Scientist: Which surface of the target does the binder cover, and what are the starting sequences?

Colleague: It covers a stretch of strands and adjoining loops, rich in charged side chains around a tryptophan. The target is a protein from unclassified Acidobacteriota containing a signal transduction histidine kinase subgroup 3 dimerisation and phosphoacceptor domain.

Target: MAPMYPFPEQSGHPGQRILLAERIRIAQELHDTLLQGLISASMQLQVALESLPLDSPPKPPLTRILQLLKQAIEESRNAVLRLRSSSGENLGLEHAFSEVNQEFDFQQQIAFRIVVVGRPRTLRGAVHEHVYLIGREALINAFRHADAKNIEVELEYAPRRLRVAVRDDGRGIDKRLQAELYKHWGLLGMRERSEKIGAKLRIWSRHMAGTEVELSVPGRVAFGGERSSAA

Starting nanobody: QVQLVESGGGLVQAGGSLRLSCAASGSIFSDYNTGWYRQAPGKQRDFLAVIFSNGYANYADSVKGRFTISRDNAKNTAYLQMNSLKVEDTAVYYCAAFPYPPGDRDYWGQGTQVTVSS

Modelled complex:
């Protein structure tokens, strides 16, 4: 074994931080390459499934395979996010949500924008992860299922809260059906994640009026190191 | 309890304009999503526009570019500016306030008649 292997440590040595950052970058590049293939396969499988008759015998097992692929893709993205959070290289929610839009950029008829209110502040890493995953699920629902022409993300950095809202002008959902939707479109997962960080999740939708998913996170949870109260 | 009162309806010639108002009492409009709907004789109530708490608005395709929803939080009032009116815009126009909490009912005004003559 001719060369010495680098041995990363969690100490403050500059050379070890450079090596750790390089290993994270290499892992991310390998991960993104594999994800590109998985995403392509997932999209091709989804198209094939939509061409099958509703009661075709292979449709249920292929649908389960598609769900497993989507789950693996999402777990892989979460793992990369956790690596970025531990290294302190988070690029912020605005950049992260812009990347979600780029995944759907082939839909040329959907106008997308992000509105930032207040000055962006660094989020605690676990909060960043949960907020991103909730907003991402809301955006996926808007891109894939709303038949929308316009999608807006609002990021509000208020003194005592972080607020994230995802709005679309799609077909919406009848109020009577909203409880059923919570079970089927990832909304239960969004509810679970919001509870883990003490956030309030609100969902508004009306037939033909569009949909709004709003997440409100207390500032002491979202930002950390608050100096606003001695109590 | 929110109470909503529409005003500004009436008779107008095709191509004309009207501005509808919706005054709220009992609560602050800025805490609700606010919408305008209409119901023509023999038809179901149709969505026209909604304005969200931050001022972002969605419109039905049939009125986009002709109708504008807005809100004045100081007056606790929502508006629907209707331009380039057509005979098919003839209907009863309703204001609605949509609270966020699950289980709360939507609030509706009594409606105001808009009649567009050719």

Numbering is sequential along each chain, not by an antibody scheme. All structures and outcomes here are computed, with no experimental confirmation.

Scientist: With the start as the current lead, take binder replacements F52->Y, N54->H and Y100->H: keep or toss?

Colleague: Toss; predicted binding worsens. In CDR2, Y52 preserves the contacts with target R167, W204 and E212, but H54 trades hydrogen bonds to target E152, E154 and R167 for contact with R163. In CDR3, the shorter H100 keeps target R202 but loses W204 and the hydrogen bond to E212. Binder K64 also nears the like-charged target K149. Any of these changes could contribute.

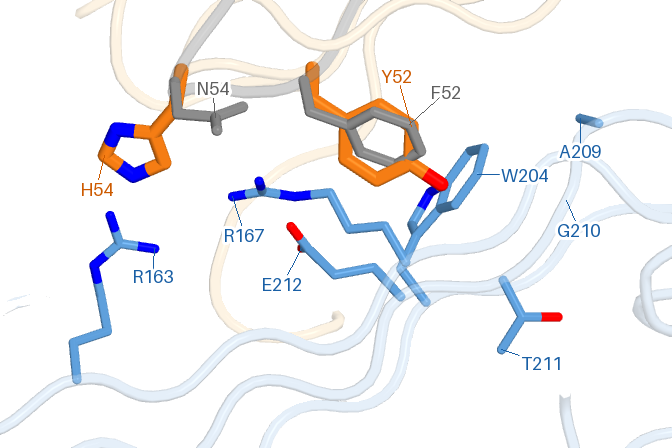
F52->Y and N54->H near target R163, R167, W204 and E212, with old side chains gray, new ones orange and target residues blue. Only one of the repeated predictions is pictured each time, with dashes for its possible hydrogen bonds; a bond that most other predictions lack is treated as absent in the text.

Scientist: With N33->S, N54->S and R105->Y, is binding tightened or loosened?

Colleague: Loosened, by the look of the prediction. S33 in CDR1 still lies against target W204, and CDR3 position 105 only grazes target K175 either way. S54 bonds to target R167 but no longer to E152 or E154. That is the visible loss, though not necessarily the cause.

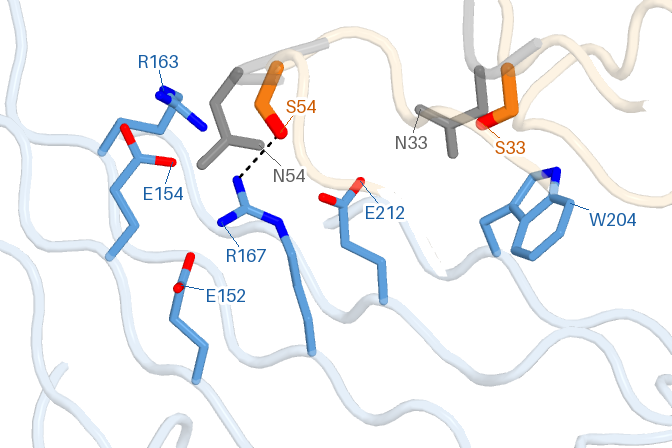
N54->S and N33->S near target E152, E154, R167 and W204.

Scientist: Do F52->I, Y56->Q and F98->L make the association less stable?

Colleague: Yes, much less in the prediction, which finds no reliable pose. In the lead, binder F52 and F98 both meet target W204, while Y56 in CDR2 covers target E152 and R167. Removing these rings together may strip away too much packing surface.

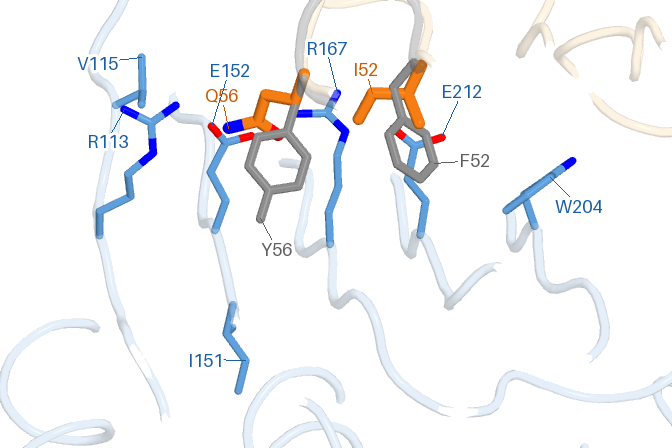
F52->I and Y56->Q, overlaid on the lead's pose, near target E152, R167 and W204.

Scientist: Tell me whether N54->E, F98->Y and D106->E leave binding better or worse than the current lead's.

Colleague: Far worse, as modelled, and the binder's placement is uncertain. E54 would put an acid near target E152 and E154, Y98 adds a hydroxyl by target W204, and E106 lengthens the CDR3 side chain that pairs with target K175 and R206. Repulsion or poor fit is plausible.

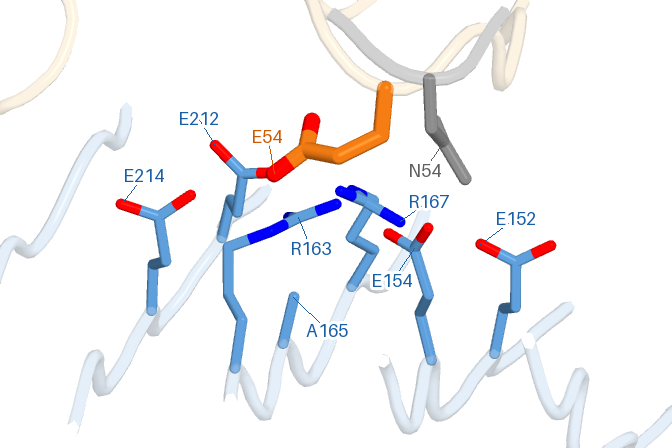
N54->E, overlaid on the lead's pose, near target E152, E154 and R167.

Scientist: Are N54->K, P99->L and Y100->W harmful or helpful to the complex?

Colleague: Very harmful, the prediction says. K54 gives up its hydrogen bonds and sits near target R161 and R163, which likely repel it. W100 touches target R202, I203 and W204 but loses the bond to E212. L99 lacks proline's faint contact with W204, and binder N33 leaves that tryptophan too.

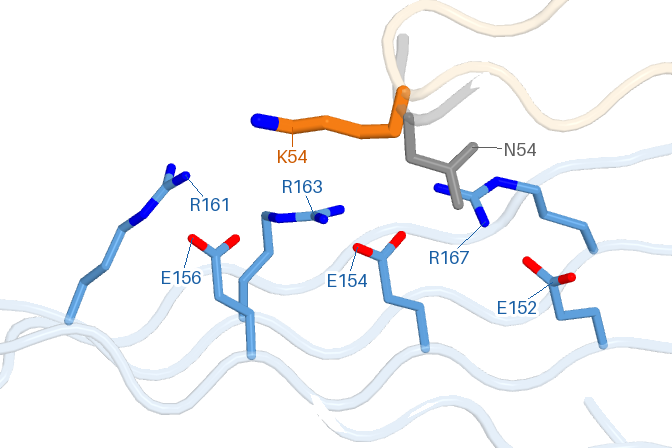
N54->K near target E154, R161 and R163.

Scientist: If the binder carried F52->Y and D104->E, would binding get stronger?

Colleague: No, it is predicted to weaken sharply. Y52 keeps the same partners, and E104 in CDR3 keeps the backbone hydrogen bond to target K175. Binder N54 stops resting against target R167, but that hardly explains so large a drop.

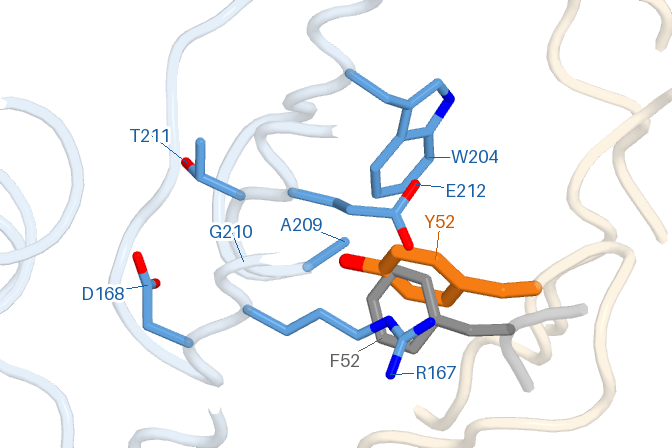
F52->Y near target R167, W204 and E212.

Scientist: N58->M with F98->I: keep or toss?

Colleague: Toss; predicted binding falls steeply, and no dependable pose emerges. Binder N58 in CDR2 hydrogen-bonds to the backbone of target D168 and A209, which methionine's side chain cannot mimic. The branched I98 may also fit poorly where phenylalanine meets target W204 and R206.

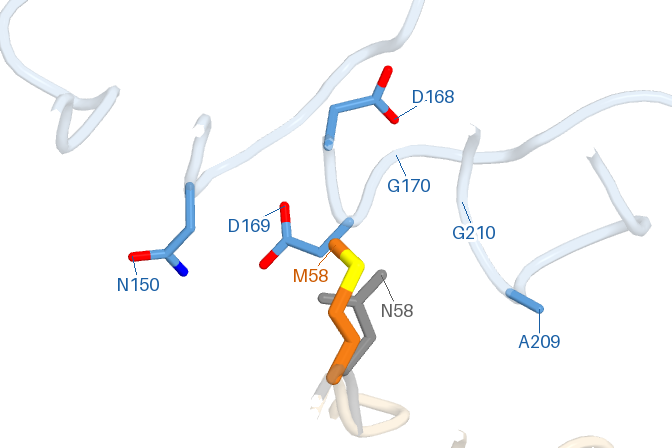
N58->M, overlaid on the lead's pose, near target D168, D169 and A209.

Scientist: Do F52->Y, Y100->F and D104->E tighten or loosen binding?

Colleague: They loosen it greatly, going by the model. Y52 and E104 hold their contacts. F100 stays on target R202 and W204 but, lacking the hydroxyl, loses E212, and binder N54 no longer nestles against target E154 and R167. The previous mutant with Y52 and E104 also falls steeply, so the hydroxyl's share is unclear.

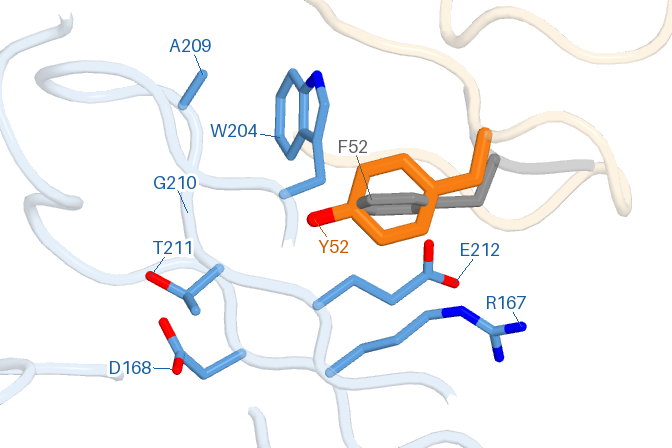
F52->Y with target R167, W204 and E212 alongside.

Scientist: Is the association less stable with Y56->D and F98->I?

Colleague: Yes, predicted stability drops heavily, leaving no trustworthy pose. D56 swaps a ring covering target E152 and R167 for a short acid that E152 may repel. I98 again removes a ring from target W204, so the effects cannot be separated.

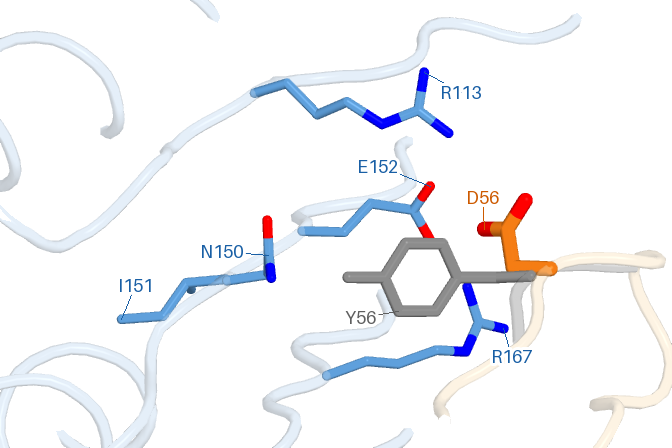
Y56->D, overlaid on the lead's pose, near target E152 and R167.

Scientist: Tell me whether D104->K and D106->G bind better or worse than the current lead.

Colleague: Much worse in the prediction, with the pose unresolved. G106 cannot form the salt bridges to target K175 and R206, and K104 brings positive charge to where the binder's backbone bonds to K175. This basic patch probably prefers an acidic partner.

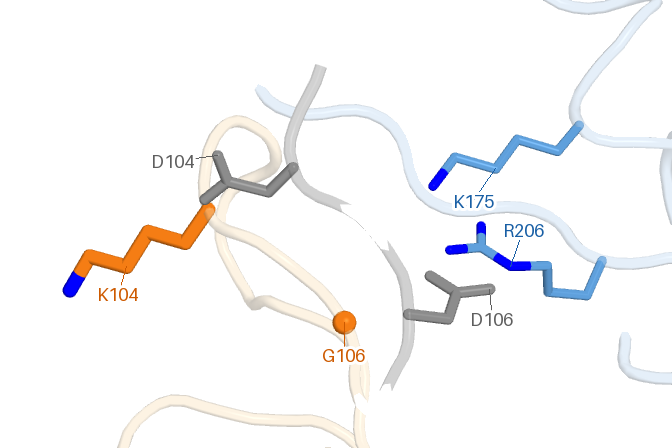
D104->K and D106->G, overlaid on the lead's pose, near target K175 and R206.

Scientist: Are T34->M, F52->Y and F98->L harmful or helpful?

Colleague: Helpful, as predicted, and this mutant becomes the current lead. L98 retains phenylalanine's contacts with target W204 and R206 and adds a backbone hydrogen bond to W204, perhaps because the smaller side chain lets CDR3 settle closer. Position 34 in CDR1 has no steady target contact before or after. Y52 keeps target W204 and E212 but slips off R167. Binder N54 loses its bonds to target E154 and R167, so those seem dispensable. No replacement earns the credit alone.

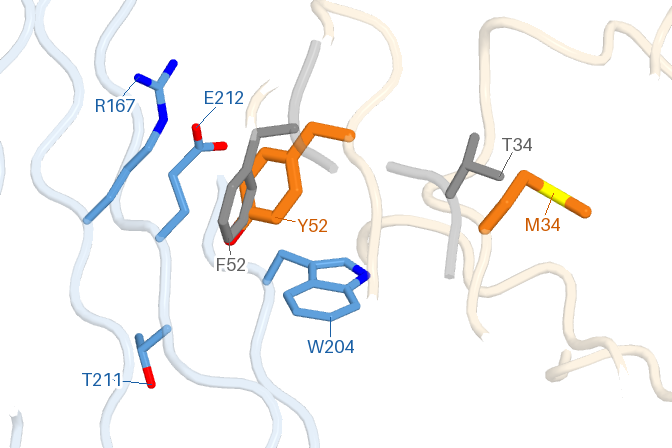
F52->Y and T34->M, shown with target R167, W204 and E212.

Scientist: If that lead carried N54->G and D104->E, would binding get stronger?

Colleague: Yes, it is expected to strengthen, and both carry forward into the new lead. N54 by now only brushes target E154 and R167, and G54 has no lasting contact. E104 turns a marginal touch on target K175 into a backbone hydrogen bond, while binder L98 loses target R206. Glycine may ease the CDR2 turn. E104 also appears in losing mutants, so context seems to matter.

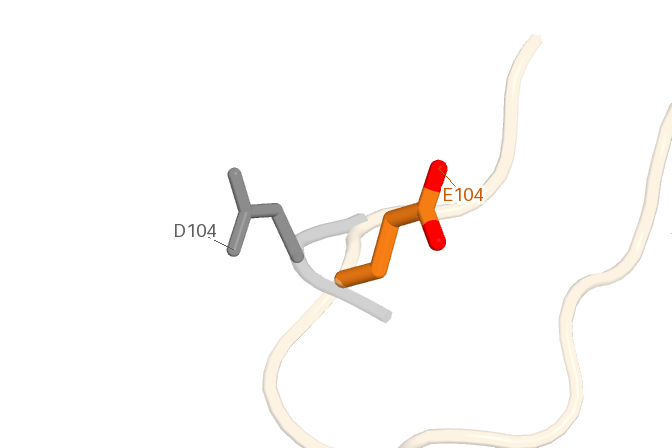
D104->E, with no target residue close enough to be drawn.

Scientist: Y52->M and L98->W: keep or toss?

Colleague: Toss; computed binding worsens greatly. M52 touches target R167, W204 and E212, as Y52 does in this lead, though without a flat ring. W98 reaches target R206 but loses the backbone bond to W204, possibly because its bulk holds the loop away.

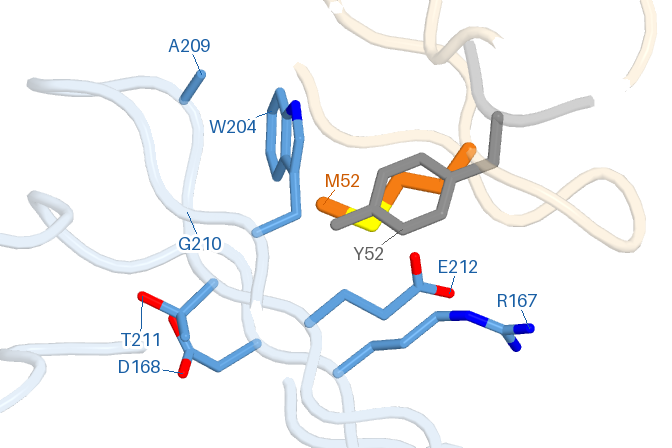
Y52->M near target R167, W204 and E212.

Scientist: With Y56->F, L98->Y and Y100->Q, is binding tightened or loosened?

Colleague: Loosened considerably, in the model. F56 still covers target E152 and R167, but Y98 loses the backbone bond to W204. Q100 merely skims the area where tyrosine lies on target R202, I203 and W204 and bonds to E212. Binder N33 and V50 also leave W204, and N58 loses its bond to target D168, suggesting a wider shift.

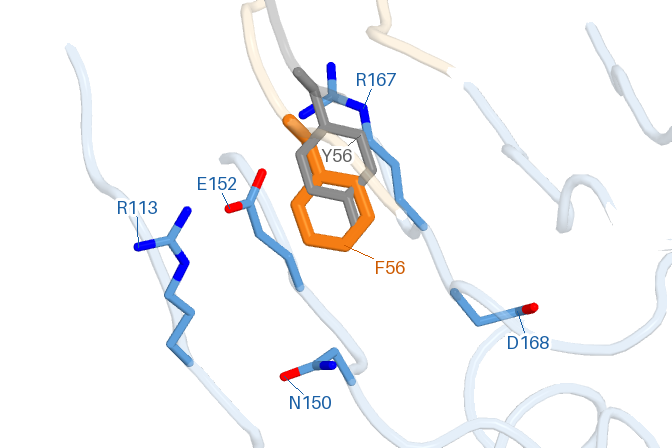
Y56->F near target E152 and R167.

Scientist: Do I28->S, N33->S and R105->P make the association less stable?

Colleague: Yes, far less, and the prediction cannot place the binder reliably. Binder N33 rests on target W204, but I28 in CDR1 has no steady contact and R105 scarcely reaches target K175. Contacts explain little here; proline may distort the backbone between binder E104 and D106.

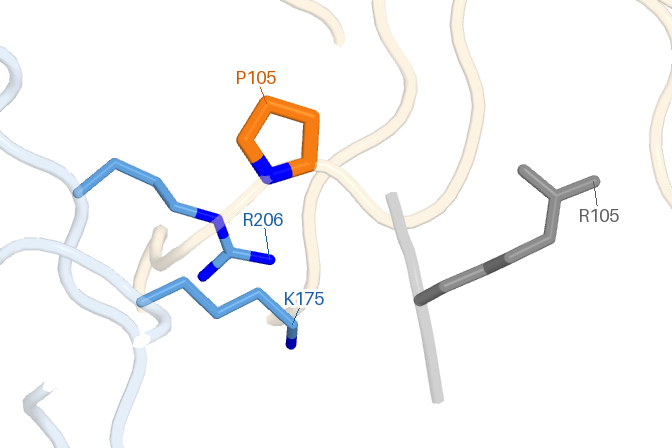
R105->P, overlaid on the lead's pose, near target K175 and R206.

Scientist: Tell me whether Y52->L, N58->Y and E104->D leave binding better or worse.

Colleague: Far worse, by prediction. L52 keeps the same neighbors, and D104 keeps the backbone bond to target K175. Y58 spreads over target D169, A209 and G210 and still bonds to A209, but loses the bond to D168's backbone. That loss, or the missing ring at 52, could be responsible.

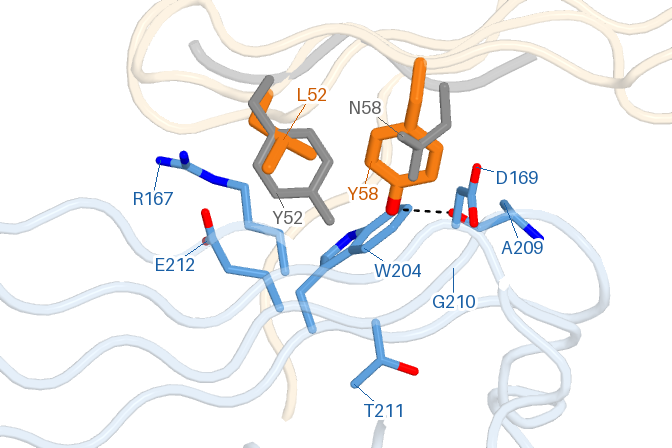
N58->Y and Y52->L near target R167, D169, W204 and A209.

Scientist: Are L98->Y, P99->W and D106->Y harmful or helpful?

Colleague: Severely harmful, as computed, with no convincing pose. In the lead, the backbones of binder L98 and P99 bond to target W204 and R206, and D106 pairs with target K175 and R206. The bulky rings probably crowd this region, and tyrosine lacks the charge for salt bridges.

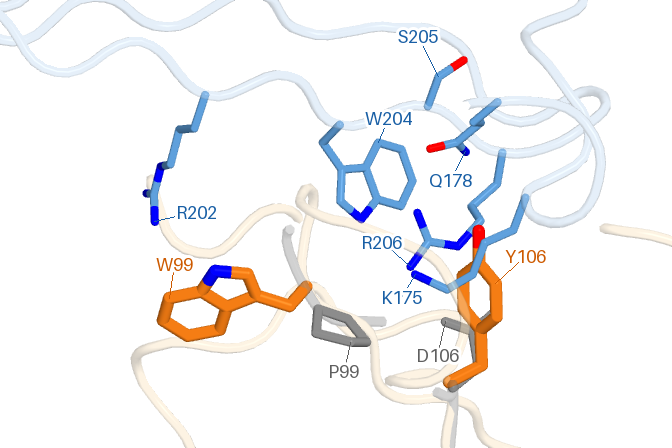
D106->Y and P99->W, overlaid on the lead's pose, near target K175, W204 and R206.

Scientist: Which design comes out best overall?

Colleague: The one carrying T34->M, F52->Y, N54->G, F98->L and D104->E. It has a confidently modelled interface and far better predicted binding than the start.

Final sequence: QVQLVESGGGLVQAGGSLRLSCAASGSIFSDYNMGWYRQAPGKQRDFLAVIYSGGYANYADSVKGRFTISRDNAKNTAYLQMNSLKVEDTAVYYCAALPYPPGERDYWGQGTQVTVSS

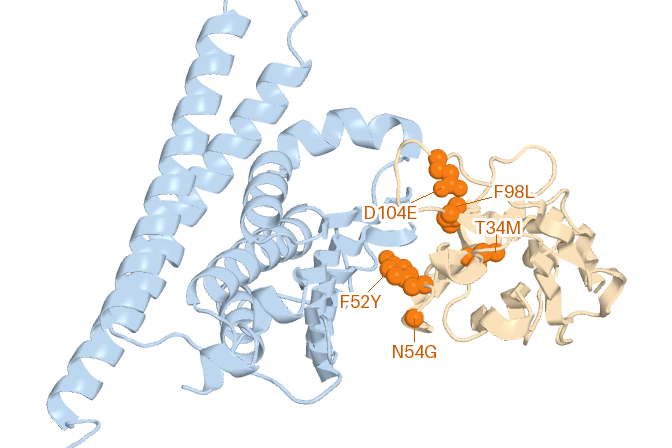
The whole final complex, with the target pale blue, the binder pale orange and side chains that differ from the start as orange spheres.

Scientist: So what does this target want from a binder?

Colleague: The predictions favor surrounding target W204 with binder N33, V50, an aromatic ring at 52, leucine at 98 and tyrosine at 100, which also bonds to target E212. They favor a ring at 56 over target E152 and R167, asparagine at 58 for backbone bonds, proline at 99, and acids at 104 and 106 by target K175 and R206. In the framework, F47 covers target M208 and A209, and D61 pairs with target K149, though neither is varied. Position 54 can do without a side chain.

They disfavor charge at 54, added bulk at 98 and 99, and losing the acid at 106 or the rings at 52, 56 and 100. Since every mutant combines replacements, each of these preferences is an inference.